The target is bacterial ribosome-binding factor A.

Target sequence: MKKRADRVSQLLRQIISEAITFRWKHPHAQQITVQQVKVTDNIRSAKVYVGIMGEEVTKAEALEGLQDAVGFFKNEISQQTKLQFMPELKFIYDDTLDHADRINNLLNSIKK

Starting minibinder: SEEEERAYGNLQFIYNALEQLLESGELSEAQEQAVSELEFQYNIIKRRMAGAGPRIQELLRKVQRLIQELNRIIRERRERENQ

Predicted structure:
């Protein structure tokens, strides 16, 4: 049995991932994955953990862009779901993909 | 279409990442998590691109094959560890 916050977390991960992949216009959007969303029990706050592939400058630019685009992502969420309250979104870098040894070798091939 | 071009680029990235993971032969816990995250992104694209043209459909099949092989390797290792 899933808690309400867990259901909202899964839904938000889906909506935000799709928005990044298909609609958000940012130079580094292809290099971003949404790894996890953690929503508080009262559905007022959501931490969005993202992986970002590339050099450190790319990671910083992508994370800044995500946080600057919170309004865009809130609009995407409101169009696809009926939440009683729109949670505050905070994008947090997660280095899980950086520790996958073979993916690190791929990073040099996508710098173009 | 713009969506198809974005999908193609993302699928190429996913394919290359999965292929490199497969070449490692042995997967760490972090590498298994990476497979799970890449599969999640693949499924987002697959759902959206169901009616896309043959170029996209071919790449979707190539990625699916890699995911299936990596998931088989992960499953077989877990079964050995439980014996």
């Amino acid at each position: 049995m899933k808690k309400r916050a867990d259901r909202v977390s899964q839904l938000l991960r889906q909506i935000i991932s799709e928005a990044i992949t298909f609609r958000w216009k940012h130079p580094h959007a292809q290099q971003i994955t949404v790894q996890q969303v953690k929503v508080t029990d009262n559905i007022r706050s959501a931490k969005v953990y993202v992986g970002i592939m590339g050099e450190e400058v790319t990671k910083a630019e992508a994370l800044e862009g995500l946080q600057d685009a919170v309004g865009f992502f809130k609009n995407e969420i409101s169009q696809q779901t009926k939440l009683q309250f729109m949670p505050e979104l905070k994008f947090i870098y997660d280095d899980t993909l950086d520790h996958a040894d073979r993916i690190n070798n791929l990073l040099n091939s996508i710098k173009k | 279409s713009e969506e198809e071009e974005r999908a193609y680029g993302n699928l190429q990235f996913i394919y290359n990442a999965l292929e490199q993971l497969l070449e490692s032969g042995e997967l760490s816990e972090a590498q298994e998590q990476a497979v799970s995250e890449l599969e999640f992104q693949y499924n987002i694209i697959k759902r959206r691109m169901a009616g896309a043209g043959p170029r996209i459909q071919e790449l979707l099949r190539k990625v699916q094959r890699l995911i299936q092989e990596l998931n088989r390797i992960i499953r077989e290792r877990r079964e050995r560890e439980n014996q």

All structures and binding outcomes here are computed predictions, and none has been measured experimentally.

The first round changes binder Phe40 to Asn in the second helix. The variant is predicted to bind worse than the starting design, which remains the template for further substitutions. An aromatic ring gives way to a small polar amide, but neither design is placed reliably on the target, so no particular contact explains the loss.

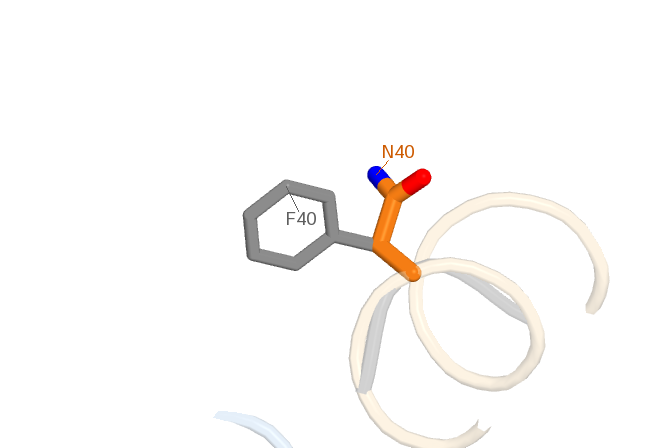
Phe40 to Asn, with the old binder laid onto the new pose, has the old side chain in gray and the new in orange; target residues, blue in close-ups, are too distant to appear. In every panel, a dashed line is a polar contact in that particular model; some don't hold up in repeat predictions, and the text doesn't count them.

Round two combines Gln33 to Phe in the second helix with Gln64 to Glu in the third. Predicted binding is about the same, and neither is kept. Adding a ring and a negative charge leaves the binder's position uncertain.

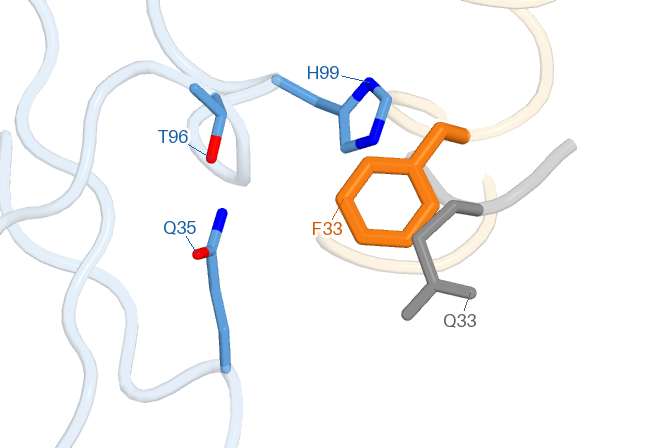
Gln33 to Phe, with target Gln35, Thr96 and His99.

With Phe40 to Ala and Arg47 to Gln, both in the second helix, round three is predicted to bind worse. There are no dependable contacts to compare. Both rounds that remove Phe40 have lost ground, which suggests that the ring matters, although the loss of charge at 47 may contribute here.

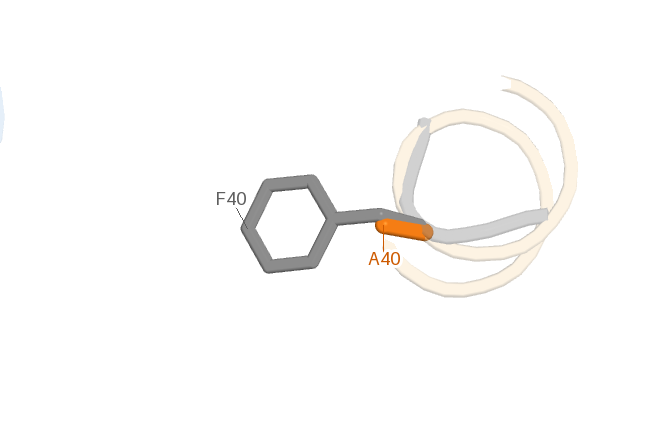
Phe40 to Ala, with the old binder laid onto the new pose and no target residue near enough to draw.

Round four makes Arg6 to Lys in the first helix and Glu37 to Asp in the second, and the pair is predicted to bind worse. Both charges are preserved, so reach or hydrogen-bond geometry may matter at one of these sites, but the binder's placement is too uncertain to say.

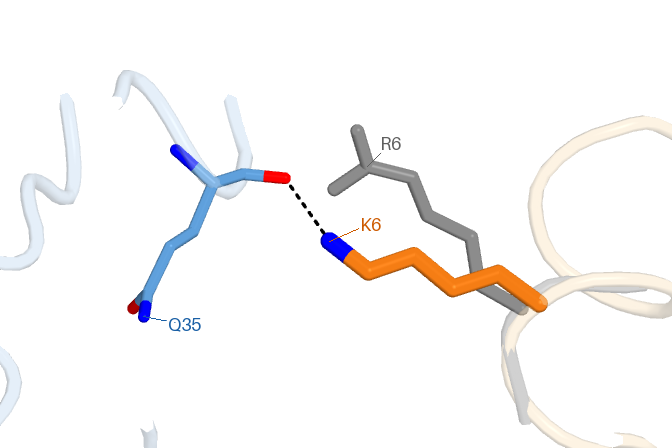
Arg6 to Lys, with target Gln35 and the old binder laid onto the new pose.

Arg6 to Tyr and, in the second helix, Ile44 to Tyr make up round five, which is predicted to bind worse. Bulky phenol rings replace a flexible cation and a branched hydrocarbon. With no settled binding mode, the cause remains open.

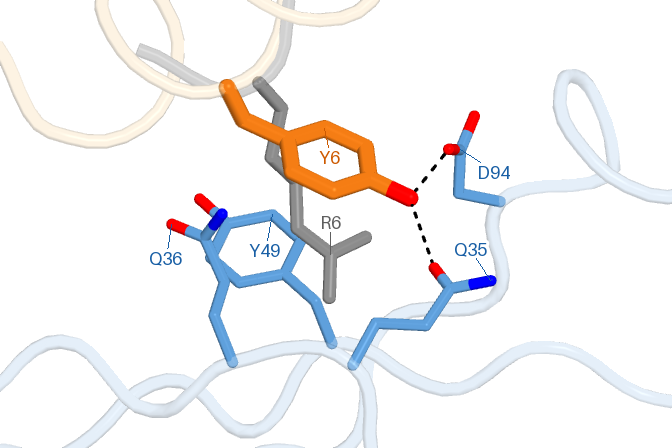
Arg6 to Tyr, with target Gln35, Gln36, Tyr49 and Asp94 and the old binder laid onto the new pose.

Round six shortens an acidic side chain in the second helix, Glu29 to Asp. It is predicted to bind about as well as the template, still without a defined interface, and is not carried forward.

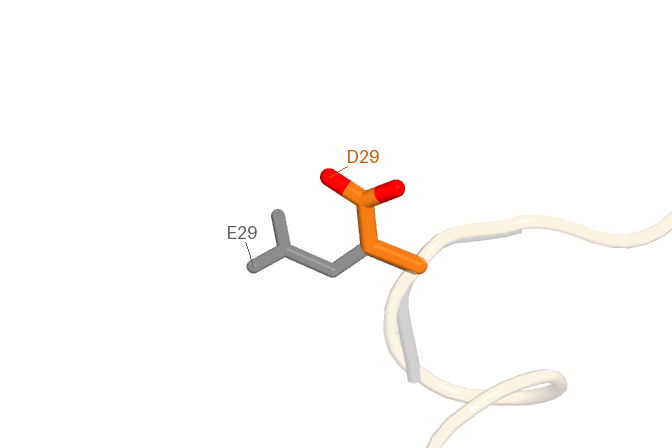
Glu29 to Asp, with the old binder laid onto the new pose and no target residue near enough to draw.

In round seven, the second helix takes Ala34 to Thr and Arg47 to Glu, and the design is predicted to bind worse. Threonine suits a helix less well than alanine, and glutamate reverses the charge at 47. Either could be responsible, and there are no trustworthy contacts to decide between them.

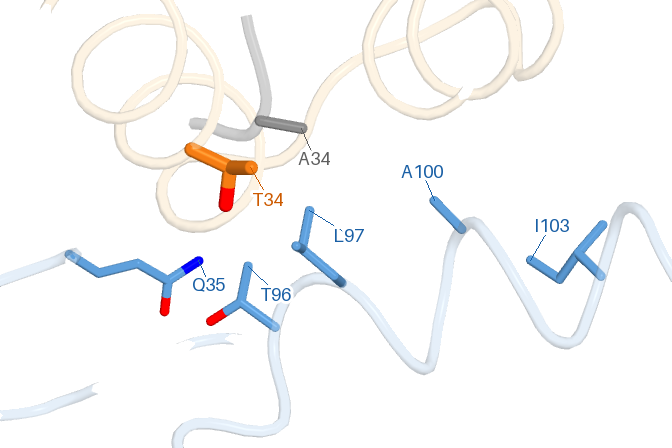
Ala34 to Thr, with target Gln35, Thr96, Leu97, Ala100 and Ile103.

Round eight introduces Ala7 to Gly and Asn10 to Gly in the first helix. The result is predicted to bind better and becomes the template. The binder now has a definable interface, yet Gly7 only grazes target Phe22 and Gly10 makes no consistent contact. Glycine usually destabilizes a helix, so the benefit may come from clearing room for neighboring residues to reach the target. The share of each substitution is unknown.

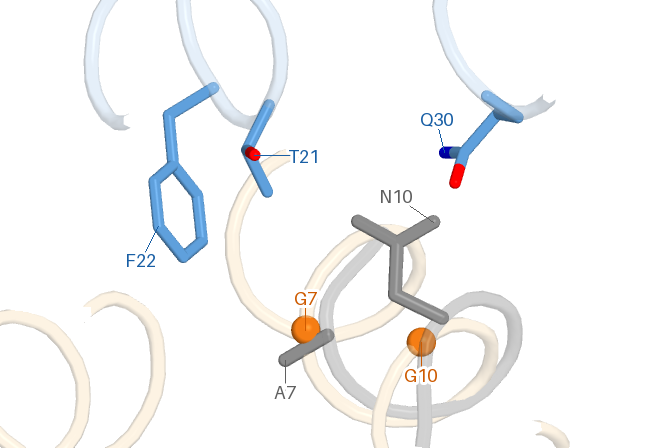
Ala7 to Gly and Asn10 to Gly, with target Thr21, Phe22 and Gln30.

Round nine pairs Arg6 to Ala with Arg48 to Asn in the second helix, and is predicted to bind worse. Binder Arg6 hydrogen-bonds to the backbone of target Thr21 and Trp24 and lies against Phe22; alanine keeps only the Phe22 contact. Asn48 also stays against target Phe22, while gaining a hydrogen bond to target Glu18 and removing a positive charge near target Arg23. Elsewhere, binder Arg47 gains a salt bridge to Glu18, and binder Gln20 leaves target Leu107. Since the changes at 48 look benign, the lost backbone bonds are the likelier cost, though this is not isolated.

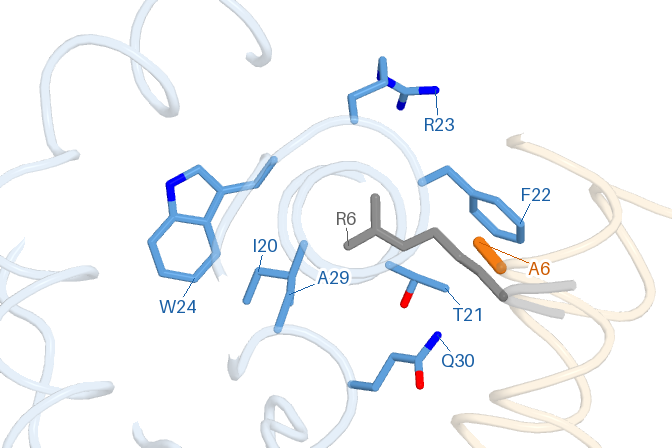
Arg6 to Ala, with target Ile20, Thr21, Phe22, Arg23, Trp24, Ala29 and Gln30.

Gln41 to Lys, in the second helix, is the only substitution in round ten. It is predicted to bind far better and joins the template. Glutamine hydrogen-bonds to target Thr21, whereas lysine bonds to both Thr21 and Gln30. Its longer, flexible side chain plausibly anchors the binder by bridging the two. Binder Phe13 also gains contact with target Gln31, and binder Glu37 a hydrogen bond to target Thr33. The gain comes even though binder Arg6 now sits near the like charge of target Lys25, and contacts with target His99 and Leu107 disappear.

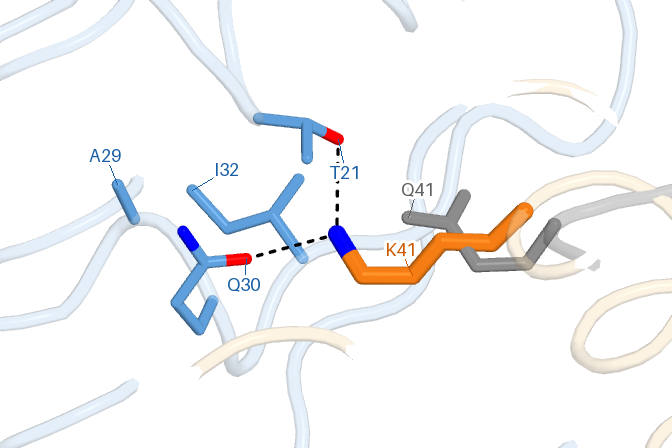
Gln41 to Lys, with target Thr21, Ala29, Gln30 and Ile32.

Round eleven changes Ile45 to Lys, one turn along the same helix, and is predicted to bind far worse. Isoleucine rests on target Thr21 and Phe22; with lysine, the binder no longer has a reliable position. This patch appears to favor a compact nonpolar side chain, and burying a charge there would be costly.

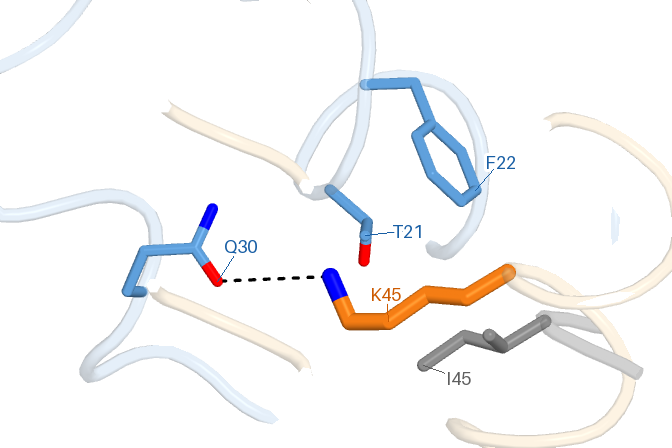
Ile45 to Lys, with target Thr21, Phe22 and Gln30.

Ala17 to Asp in the first helix accompanies Ile45 to His in round twelve, giving a design predicted to bind far worse. Histidine still contacts target Thr21 and Phe22, but is flatter and more polar than isoleucine. Position 17 trades marginal contact with target Ile103 and Leu107 for marginal contact with Met53. The binder shifts, and its Phe13 loses target Gln31 and Met53 while its Gln20 regains Leu107. Either substitution could drive the loss.

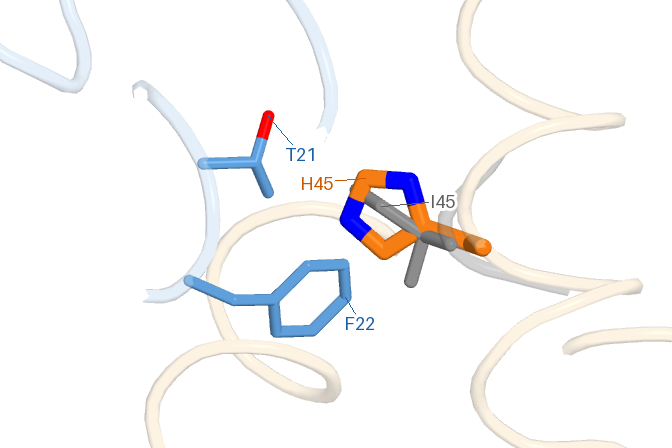
Ile45 to His, with target Thr21 and Phe22.

Round thirteen makes Ala17 to Gln and Gln33 to Phe. This design is predicted to bind better, and both enter the template. Gln33 has no lasting target contact, whereas the new ring lies against target Gln35, on a strand. Gln17 only brushes target Met53 and Gly54. As the binder shifts, its Glu37 packs against target Met53 in place of Thr33, and its Leu21 leaves target Ile103. The added aromatic surface is a plausible benefit, but Phe33 brought no gain alongside Glu64 in round two, so any benefit may depend on Gln17 or on the interface formed since.

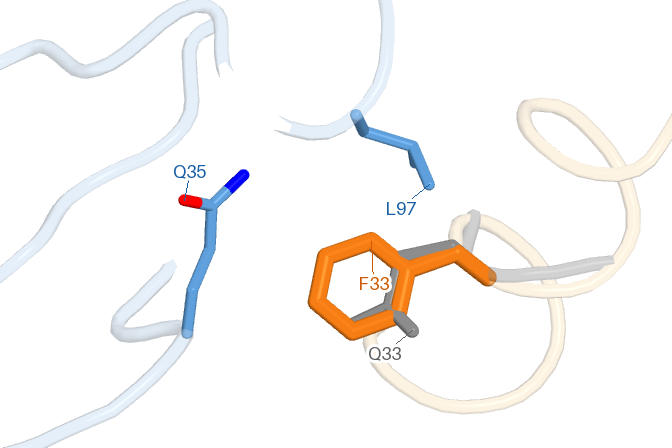
Gln33 to Phe, with target Gln35 and Leu97 and the old binder laid onto the new pose.

With Leu38 to Arg in the second helix, round fourteen is predicted to bind worse. Leucine sits against target Met53, while arginine only skims it and Thr33. Binder Glu37 also loses Met53, and binder Lys41 loses its hydrogen bond to target Thr21, though it packs there and gains a bond to the Gln30 backbone. The methionine seems best matched by a medium-sized hydrophobic partner.

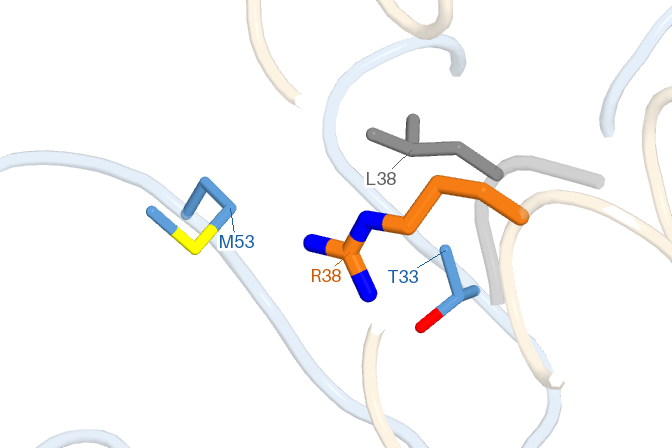
Leu38 to Arg, with target Thr33 and Met53.

Round fifteen combines Gln17 to Trp with Phe40 to Gln and is predicted to bind far worse. In the template, Phe40 lies against target Arg13 and Gln14, and Gln17 is at the edge of the interface. The variant cannot be placed with confidence. Losing the ring fits the earlier results at 40, but a bulky tryptophan near target Met53 and Gly54 could also interfere.

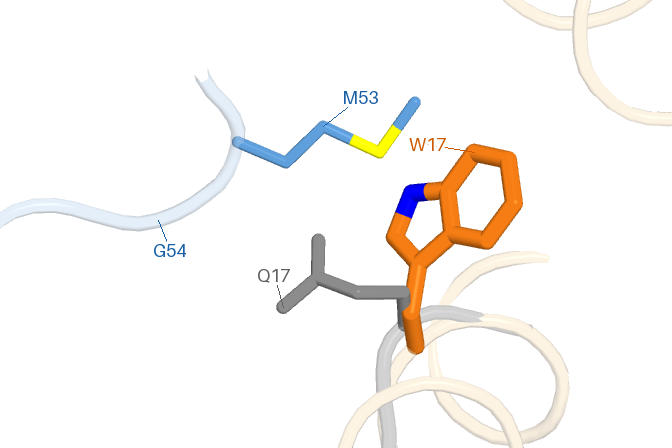
Gln17 to Trp, with target Met53 and Gly54 and the variant laid onto the earlier design's pose.

Leu38 to Trp and Ile45 to Trp, in round sixteen, give a design predicted to bind worse. Both rings keep the old target partners and add more: Trp38 reaches Gln31 and Thr33, and Trp45 hydrogen-bonds to Gln30. However, the binder shifts. It gains contacts with target Arg13, Thr96 and Ala100, while its Glu3 loses target Phe22 and its Arg6 and Phe13 lose contacts with target Gln30. The added bulk may pry the first helix away.

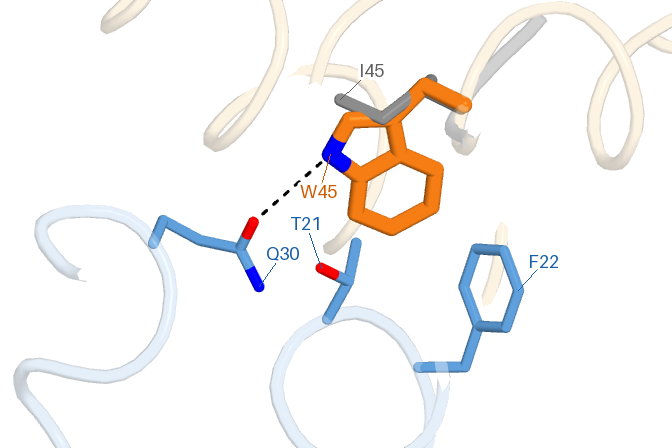
Ile45 to Trp, with target Thr21, Phe22 and Gln30 and the old binder laid onto the new pose.

The best design is the template from round thirteen, carrying Ala7 to Gly, Asn10 to Gly, Ala17 to Gln, Gln33 to Phe and Gln41 to Lys. It is predicted to bind far better than the start, with a confidently modelled interface.

Final sequence: SEEEERGYGGLQFIYNQLEQLLESGELSEAQEFAVSELEFKYNIIKRRMAGAGPRIQELLRKVQRLIQELNRIIRERRERENQ

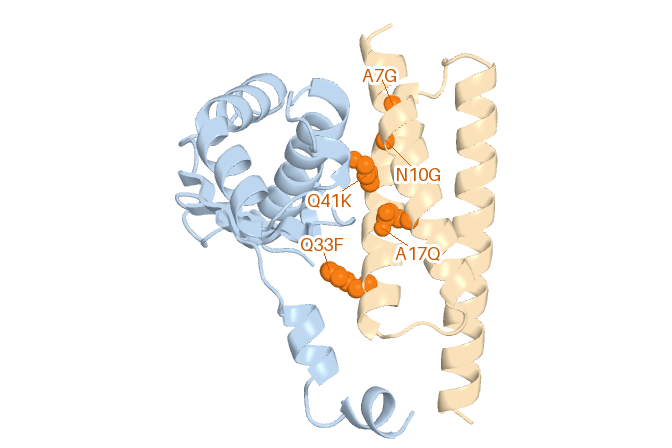
The whole final complex, with the target pale blue, the binder pale orange and side chains that differ from the start as orange spheres.

The predictions favor a binder centered on target Thr21, Phe22 and Gln30. Single substitutions give the firmest evidence: lysine at binder position 41 to bridge Thr21 and Gln30, a compact hydrophobe at 45 against Thr21 and Phe22, and a leucine-sized one at 38 against target Met53. They also support an aromatic ring at 40, which covers target Arg13 and Gln14. Paired substitutions more tentatively favor arginine at 6 for bonding to the target backbone, glycines at 7 and 10, and Phe33 together with Gln17. In the modelled interface, binder Glu37 also hydrogen-bonds to target Thr33 and Gln35, and binder Ile44 and Arg48 meet target Glu18, the latter through a salt bridge. The predictions disfavor positive charge at 38 or 45, removal of the ring at 40, and tryptophans at 38 and 45 together, which add local contacts while the first helix loses its own.